# Changing a nanobody against a MazG catalytic core domain

A lysine stood out at this site, perched on a helix between a patch of leucines and a run of acidic residues. Its long hydrocarbon stem offered a surface to lean on, and its charged tip could donate hydrogen bonds. It belonged to the target, an NTP pyrophosphohydrolase MazG putative catalytic core domain-containing protein, of which the sequence here may be a single domain.

Target sequence: MDERQWETVRRLADWLAEGSTQSPEMQRVLQCLKLGEEAGEVAEAVIGALGQNPRKGFSHTWDDVADELCDVVISALVALVRIHPDPPAAFDAHLAKVARRAFPAGRPESRDQR

Starting nanobody: QVKLQESGGGLVQPGGSLRLSCASSVPVFKIFYLGWYRQAPGKQRELVAGILKNGLTLYADSVKGRFTISRDDAKNTVFLQMNSLTTEDTAVYYCNAVDLRGLILTDYWGQGTQVTVSS

Backbone model:
Amino acid sequence: MDERQWETVRRLADWLAEGSTQSPEMQRVLQCLKLGEEAGEVAEAVIGALGQNPRKGFSHTWDDVADELCDVVISALVALVRIHPDPPAAFDAHLAKVARRAFPAGRPESRDQR
Amino acid sequence: QVKLQESGGGLVQPGGSLRLSCASSVPVFKIFYLGWYRQAPGKQRELVAGILKNGLTLYADSVKGRFTISRDDAKNTVFLQMNSLTTEDTAVYYCNAVDLRGLILTDYWGQGTQVTVSS
């Protein structure tokens, strides 16, 4: 993610906080917990795209699934911006950690990069 | 556009029980978060208990084991069962709903119901 995207996320986080009557602590809690709700919306869209919605059958498309995934990503970034003092560094450090586990360096390993 | 109406408050002796009800103008099973808060005179409003759409519950440490939040989707109502009441539980109790529309969380509050625990 580039600096402008992080800035947009921060502006969105500030705007959402201004609209809340909850304490700052409860805002952080609810912002994190809403990810569970939005993950459920992804699941519902997948079921609908497979034609397995119990009421409507083909209620969704795979474009709808992609939209729900974007909502999850945006909500996670807003939550991260609200709880961490340096969100870009936290994300980059964690991504690098995951990458080191997935793509180990060196020639003797079965997944060598030459 | 969520309207909330509390009921069930009143005067009760220490050690007694009370059940608060919160009727919602919209289906409670669709609401992301429903909570009970309280405010004693001269104090800030504080969380008592909350329930998420998926059934996860939250409690303030001061009420754990004594209070139970629940919801009845058929009655469109959220309840707070209060047992082993003490004078420290005296407050106005407010029902709160947080609705999720798109990415936006919107707060709604009831008018409050008085609970008084007195000898």
């Amino acid at each position: 993610m580039d600096e402008r995207q992080w800035e947009t996320v921060r502006r969105l986080a500030d705007w959402l906080a201004e609209g809340s009557t909850q304490s700052p602590e409860m805002q952080r809690v609810l912002q994190c917990l809403k990810l569970g709700e939005e993950a459920g919306e992804v699941a519902e869209a997948v079921i609908g795209a497979l034609g397995q919605n119990p009421r409507k059958g083909f209620s969704h498309t795979w474009d709808d699934v992609a939209d729900e995934l974007c909502d999850v990503v945006i909500s996670a970034l807003v939550a991260l911006v609200r709880i961490h003092p340096d969100p870009p560094a936290a994300f980059d450090a964690h991504l690098a950690k995951v990458a080191r586990r997935a793509f180990p360096a060196g020639r003797p390993e079965s997944r060598d990069q030459r | 556009q969520v309207k909330l109406q509390e009921s069930g408050g009143g005067l009760v002796q220490p050690g007694g029980s009370l059940r608060l009800s919160c009727a919602s103008s919209v289906p409670v099973f669709k609401i992301f978060y429903l909570g009970w808060y309280r405010q004693a005179p001269g104090k800030q409003r504080e969380l008592v208990a909350g329930i998420l759409k998926n059934g996860l519950t939250l409690y303030a440490d001061s009420v754990k084991g004594r209070f139970t939040i629940s919801r009845d989707d058929a009655k469109n109502t959220v309840f707070l069962q209060m047992n082993s009441l003490t004078t420290e539980d005296t407050a106005v109790y407010y029902c709160n709903a947080v609705d999720l529309r798109g990415l936006i969380l919107t707060d709604y509050w009831g008018q409050g119901t008085q609970v008084t625990v007195s000898s």

Every structure and every effect on binding described here was computed, and none was measured. Residues are numbered sequentially along each chain, without an antibody numbering scheme.

In the starting model, that lysine, Lys34, was surrounded by the binder's Phe32 from CDR1 and Leu100, Leu103 and Leu105 from CDR3. The binder's Tyr33 covered target Met26 and Leu30, and its Ile104 rested on target Trp15. From CDR2, Leu52 met target Leu33, and Lys53 paired with target Glu37. The binder's Tyr37, Asn96, Asp107 and Trp109 supplied hydrogen bonds to a target loop carrying Thr21 and Gln22.

A script chose the changes. Each candidate was built on the best design so far, called the baseline, and compared with it.

1. L103Y, in CDR3, came out behind the starting design in the prediction. Leucine had lain against target Asp71 and Ile74 while its backbone hydrogen-bonded to Lys34. Tyrosine kept all of this and added a hydrogen bond to Asp71, so the contacts alone did not explain the loss. Perhaps fitting a large ring and stripping water from its hydroxyl cost more than the bond returned. The change was dropped.

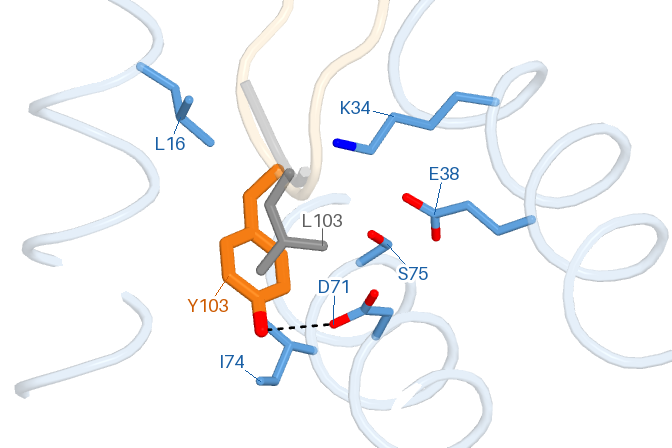
L103Y, with the old side chain in gray, the new one in orange, and target residues including Lys34, Asp71 and Ile74 in blue. Throughout, dashed lines are the polar contacts of just the one model drawn; the description keeps to bonds found in a majority of the models.

2. L103I, at the same position, came out ahead in the prediction and became the baseline. Isoleucine preserved the backbone bond to target Lys34 and the contact with Asp71, but traded Ile74 for Leu12. Nearby, the binder's Leu100 gained contact with target Glu38. Leucine and isoleucine are equal in size and differ in where they branch, so shape was the likely source of the gain.

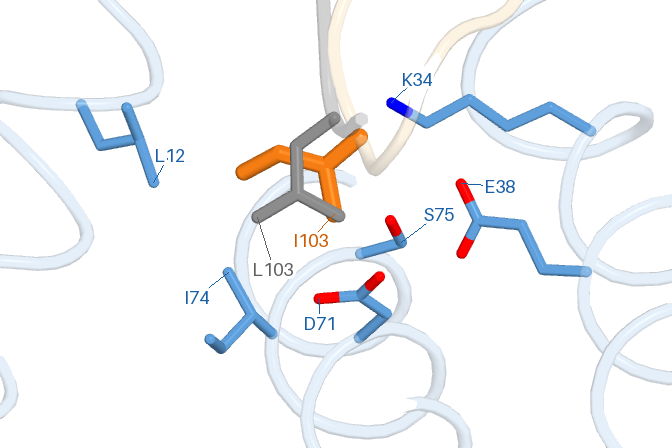
L103I among target Leu12, Lys34, Asp71 and Ile74.

3. Y33L, G102P, I103V and L105Y together fell far behind in the prediction and were discarded. In the baseline, Tyr33 had covered target Met26 and Leu30, Ile103 had met Leu12 and Asp71, and Leu105 had met Leu30 and Lys34. The candidate could not be placed reliably on the target, leaving its contacts unknown. Proline may have distorted CDR3, but no single change could be blamed.

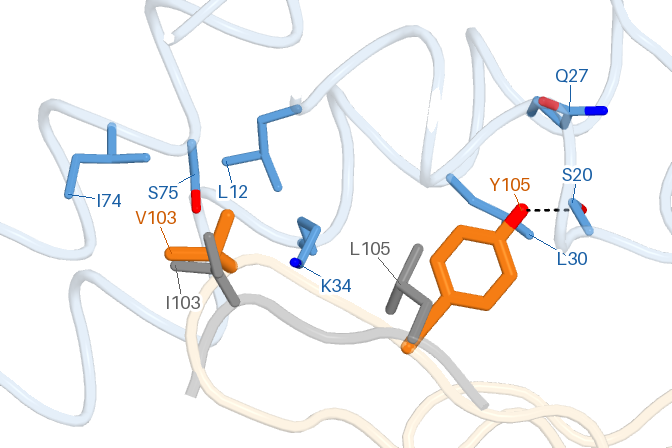
I103V and L105Y near target Leu12, Leu30, Lys34 and Ile74.

4. With F32L in CDR1, the design came out far behind in the prediction. The phenylalanine ring had spread across target Leu30, Leu33, Lys34 and Glu37, along one face of a helix. With leucine, no dependable binding arrangement emerged. Both residues are hydrophobic, which suggested that the ring's broad, flat shape mattered on this surface. Phe32 stayed.

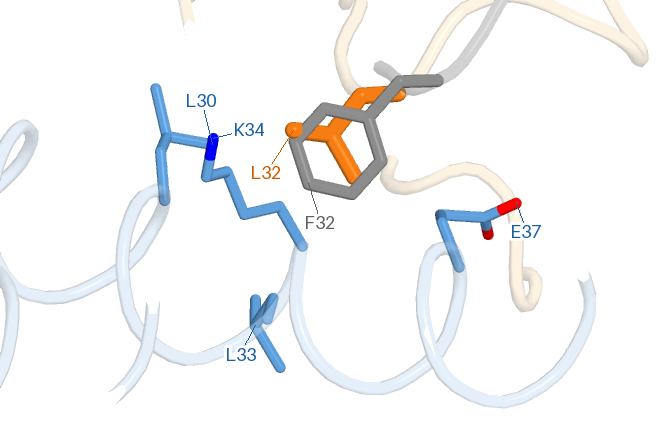
F32L facing target Leu30, Leu33, Lys34 and Glu37.

5. The prediction put L100R, in CDR3, ahead, and it was carried forward. Leucine had rested on target Lys34, Glu37 and Glu38 without offering the glutamates a charged partner. Arginine kept that packing and formed salt bridges to Glu37 and Glu41, while the binder's Leu56 settled against target Leu33. A long stem ending in a positive charge seemed well suited to this acidic stretch.

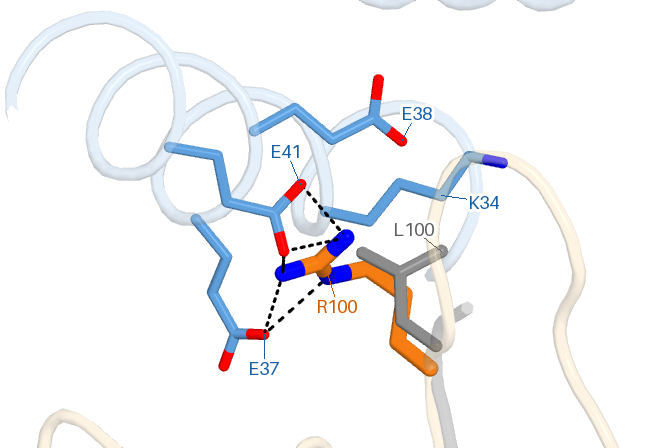
L100R beside target Lys34, Glu37, Glu38 and Glu41.

6. A candidate combining V98G, R100S, I104G and D107E finished far behind in the prediction and was set aside. Ser100 hydrogen-bonded to target Lys34 but gave up the salt bridges, and Gly104 had no side chain to lay on Trp15. The backbone bond to Lys34 passed from the binder's Ile103 to Gly102 and Gly104, suggesting a rearranged loop. Glu107 added a hydrogen bond to target Ser20, yet the new polar contacts apparently could not replace the lost charge pairing and packing.

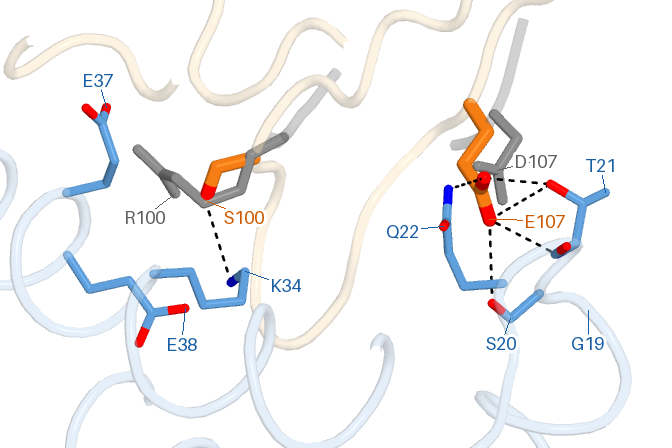
D107E and R100S with target Ser20, Thr21, Gln22, Lys34 and Glu37.

7. Y33F came out about level with the baseline in the prediction and was not adopted. Phenylalanine covered target Met26 and Leu30 just as tyrosine had, although the binder's Leu56 eased away from target Leu33. The hydroxyl appeared dispensable at this CDR1 position, where the ring did the packing.

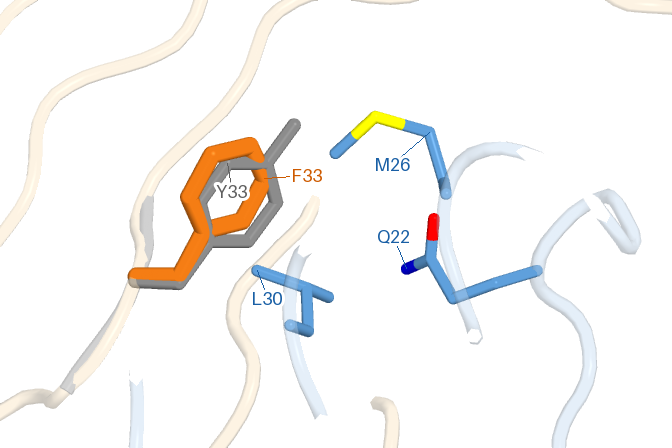
Y33F beside target Gln22, Met26 and Leu30.

8. G102T, in CDR3, left the design behind in the prediction, so glycine remained. Glycine had only grazed target Glu38, Glu41 and Asp71, and threonine did no more than brush Lys34, Glu38 and Asp71. A side chain branching so close to the backbone may have constrained the loop without earning a useful contact in return.

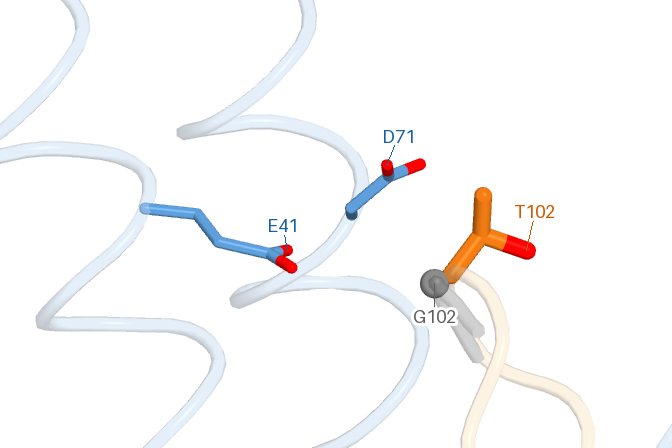
G102T near target Glu41 and Asp71.

9. Together, F32K, L56M, R100K and L105Y came out far behind in the prediction, and none was kept. No trustworthy model of the complex resulted. The changes removed the ring lying along the target helix, replaced the arginine paired with target Glu37 and Glu41, and altered leucines that had touched target Leu33 and Lys34. Losing Phe32 was a plausible cause given candidate 4, though it was not isolated here.

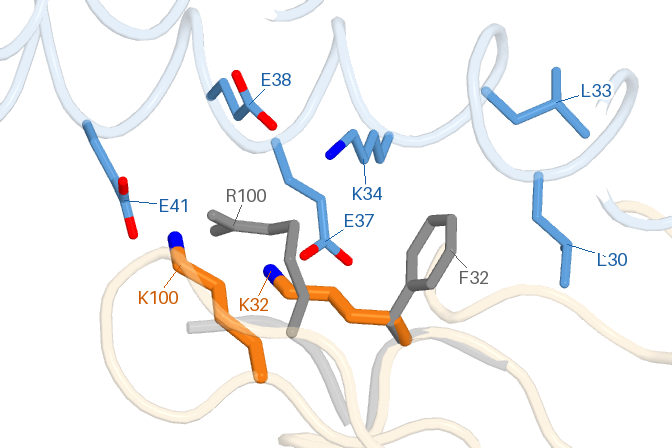
R100K and F32K, laid onto the earlier design's pose, with target Leu30, Lys34, Glu37 and Glu41.

10. For K53R, in CDR2, the prediction was roughly a tie, and the baseline held. Lysine had both leaned on target Glu37 and formed a salt bridge with it. Arginine kept only the bridge, and the binder's Arg100 lost its packing against target Glu38. Either positive side chain seemed able to serve this glutamate.

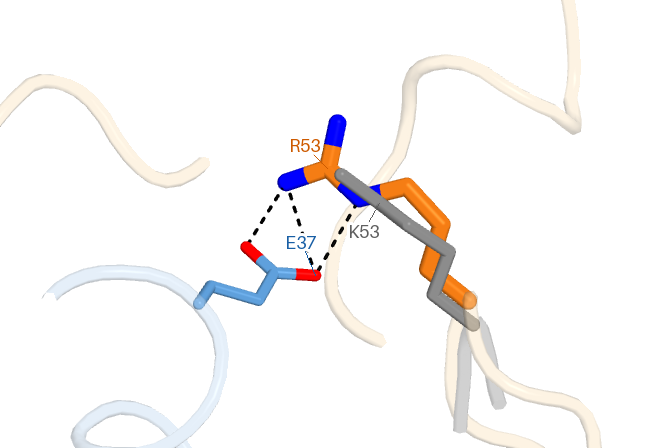
K53R next to target Glu37.

11. F32I, L56V, R100K and D107E landed far behind in the prediction and were rejected. Each change preserved a broad chemical class, whether hydrophobic, positive or negative. Together, however, they altered the shape or reach of residues that had met the target's leucine patch, its glutamates and its Thr21 loop. The binder's placement became too uncertain to read new contacts, a reminder that chemically similar residues need not be interchangeable.

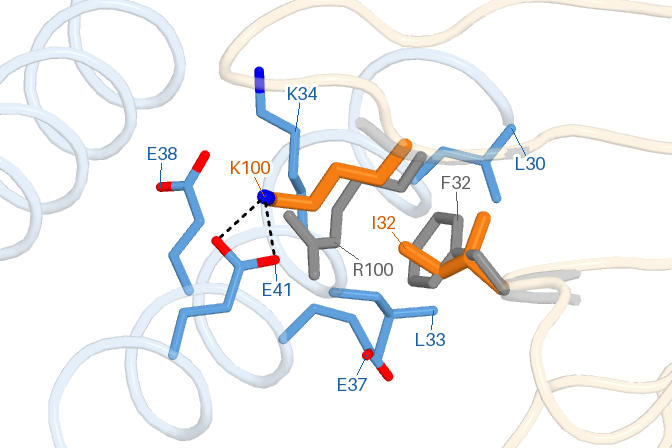
R100K and F32I with target Leu30, Leu33, Lys34, Glu37 and Glu41.

12. G102R ran about even with the baseline in the prediction and was not taken up. Where glycine had skimmed the acidic surface, arginine reached target Asp71 and formed a salt bridge. Its long, flexible side chain was tolerated better than threonine had been. The bridge may only have offset the cost of ordering that side chain and drawing the charges out of water.

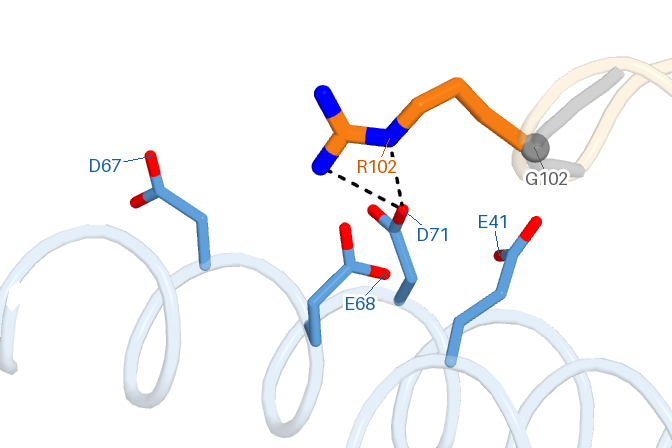
G102R among target Glu41, Asp67, Glu68 and Asp71.

13. The prediction placed F32Y, Y33Q, G102S and L105Y far behind as a group, leaving the baseline unchanged. The binder's Phe32 and Tyr33 had covered target Met26, Leu30 and Leu33 between them, while Leu105 had flanked Lys34. No reliable complex was obtained for the candidate. Making CDR1 more polar over a hydrophobic patch may have hurt, as may the added bulk at position 105.

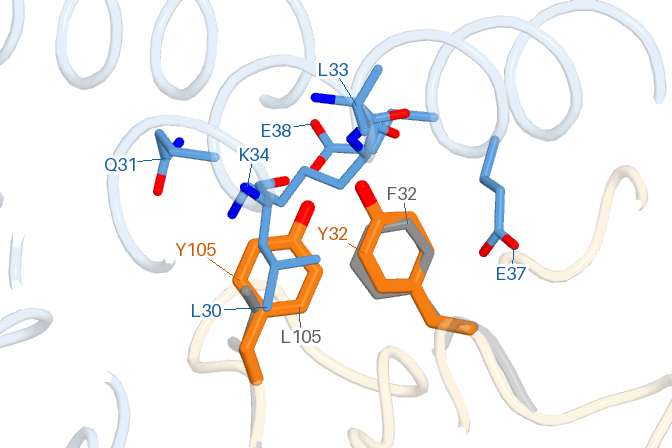
F32Y and L105Y, laid onto the earlier design's pose, with target Leu30, Leu33, Lys34 and Glu37.

14. With K53R, L56F, R100W and G102L, the candidate came out far behind in the prediction and was dropped. Trp100 spread over target Lys34, Glu37, Glu38 and Glu41 and hydrogen-bonded to Glu37, but a neutral ring could not keep arginine's salt bridges. Arg53 still paired with Glu37, Phe56 found no lasting contact, and Leu102 hardly met the target. The binder's Ile103 also lost its hold on target Lys34 and Asp71. Extra bulk seemed a poor substitute for matched charges and a well-seated loop.

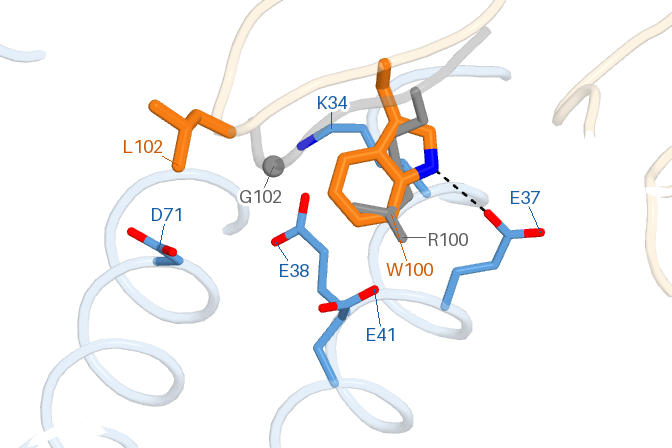
R100W and G102L beside target Lys34, Glu37, Glu38, Glu41 and Asp71.

15. V28I, in CDR1, came out essentially level in the prediction, and valine was retained. Neither side chain made a persistent contact with the target, so the extra carbon presumably had nothing to add at the interface.

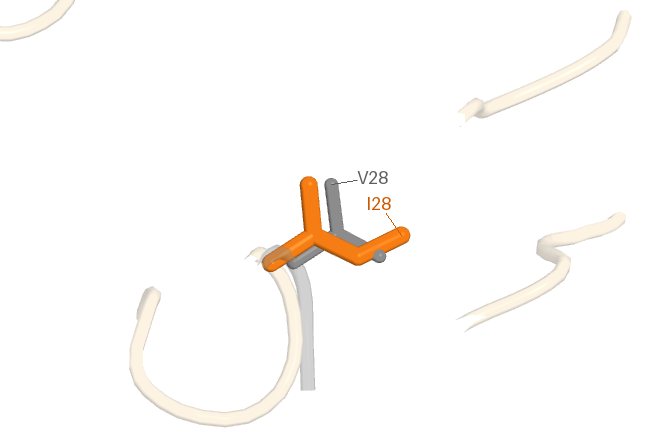
V28I, with no target residue close enough to be drawn.

16. F32L, L52P, L56A and D107S put the design far behind in the prediction and were not kept. Leu32 touched target Leu33, Lys34 and Glu37 but missed Leu30, which the ring had reached. Pro52 still met target Leu33, whereas Ala56 did not. Ser107 bonded to target Gln22 but lost aspartate's hydrogen bonds to Thr21. Although the binder's Val98 gained target Leu30 and its Arg100 bridged to Glu38, these gains apparently fell short of what the smaller side chains gave up.

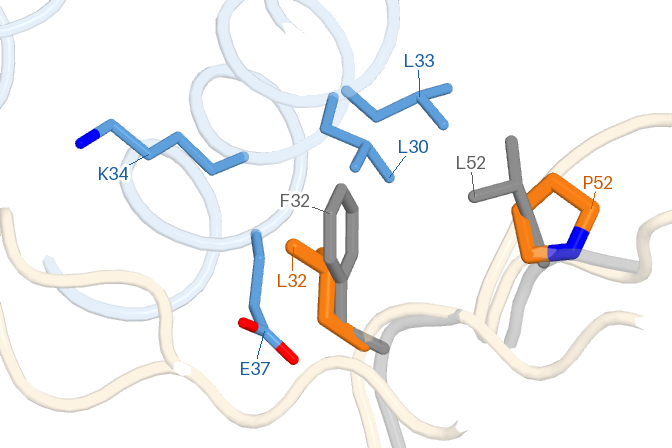
F32L and L52P against target Leu30, Leu33, Lys34 and Glu37.

17. Y33F, K53R, D99S and G102R together came out ahead in the prediction, and all four entered the baseline. Phe33 kept the packing on target Met26 and Leu30, Arg53 kept the salt bridge to Glu37, and Arg102 added one to Asp71. The binder's Arg100 no longer leaned on target Glu38. Position 99 had no stable target contact before or after, and the other three changes had each been about level alone. Removing a negative charge while adding a positive one may have suited CDR3 to the acidic surface, but D99S was never tested by itself, so the credit belonged to the combination.

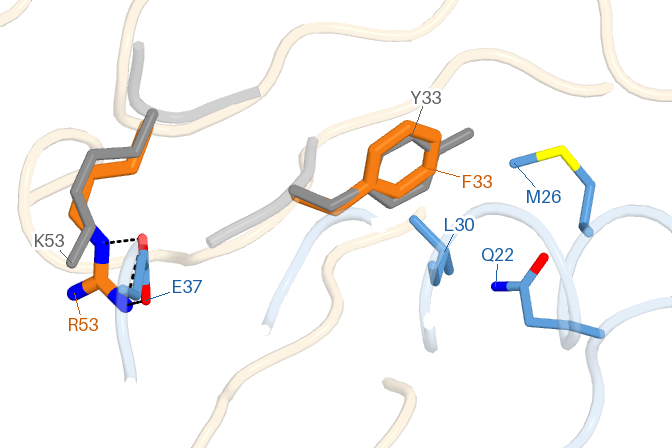
Y33F and K53R with target Gln22, Met26, Leu30 and Glu37.

18. A candidate carrying L52Y, L56I, L58Y and I104L trailed far behind in the prediction and was discarded. Tyr52 extended leucine's contact with target Leu33 to Leu30, which the binder's Val98 also reached, and Leu104 stayed on target Trp15. Positions 56 and 58 went from glancing contacts to none that lasted. These modest shifts did not account for so large a drop.

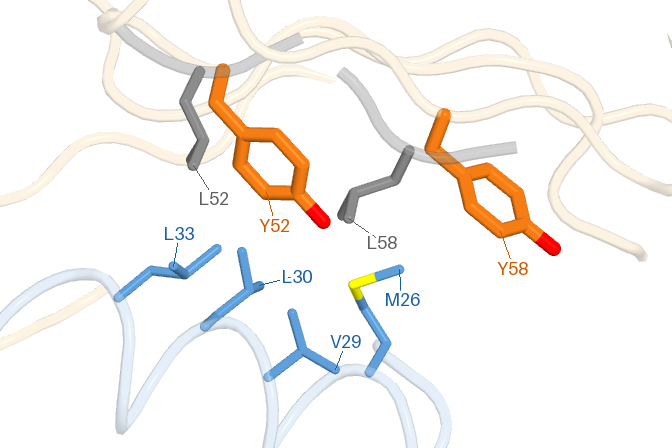
L52Y and L58Y near target Met26, Val29, Leu30 and Leu33.

19. F33I came out far behind in the prediction, so phenylalanine stayed. The ring had spanned target Met26 and Leu30, whereas isoleucine reached only Leu30. New packing between the binder's Asp107 and target Gln22 did not compensate. Since tyrosine and phenylalanine had performed alike, the reach of an aromatic ring appeared to be what this position needed.

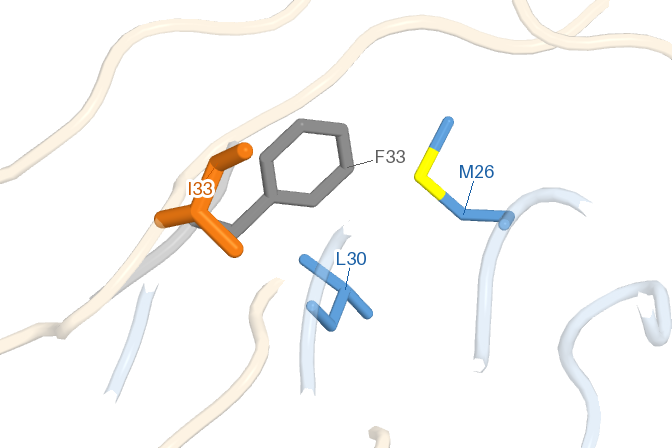
F33I beside target Met26 and Leu30.

The best design overall was candidate 17, which came out far ahead of the starting nanobody in the prediction. It carried Y33F, K53R, D99S, L100R, G102R and L103I.

Final nanobody: QVKLQESGGGLVQPGGSLRLSCASSVPVFKIFFLGWYRQAPGKQRELVAGILRNGLTLYADSVKGRFTISRDDAKNTVFLQMNSLTTEDTAVYYCNAVSRRRIILTDYWGQGTQVTVSS

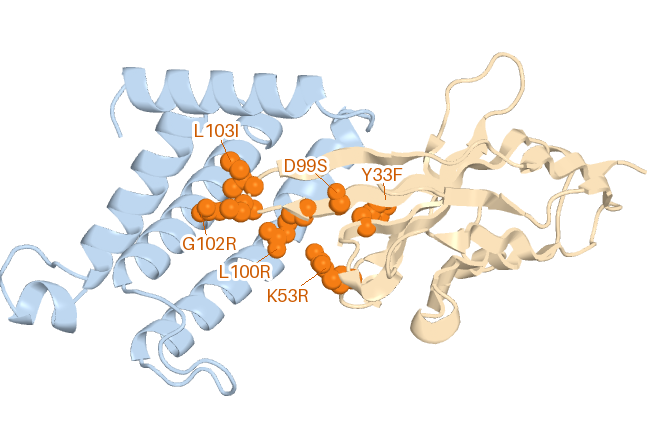
The whole final complex, with the target in pale blue, the binder in pale orange, and side chains that differ from the start as orange spheres.

Against this target, the predictions favored aromatic rings in CDR1 over the hydrophobic patch. The binder's Phe32 lay across target Leu30, Leu33, Lys34 and Glu37, and every candidate that replaced it fell far behind. At binder position 33, either phenylalanine or tyrosine covered target Met26 and Leu30. Over the acidic surface, the predictions favored long, positive side chains: arginine at 100 for target Glu37 and Glu41, and lysine or arginine at 53 for Glu37. Arginine at 102 paired with target Asp71, but came out ahead only in a combination that also removed the binder's Asp99.

At binder position 103, whose backbone bonded to target Lys34, isoleucine was preferred to leucine, and leucine to tyrosine. The best model also retained hydrophobic Ile104 on target Trp15, Leu105 on Lys34 and Leu52 on Leu33, along with hydrogen bonds from the binder's Tyr37, Asn96, Asp107 and Trp109 to the target's Thr21 and Gln22 loop. None of those retained residues was changed alone, so their separate importance remained uncertain. The predictions argued against swapping the CDR1 rings for aliphatic side chains, against threonine at 102, and against changing several established contacts at once in ways that gave up a ring or a salt bridge.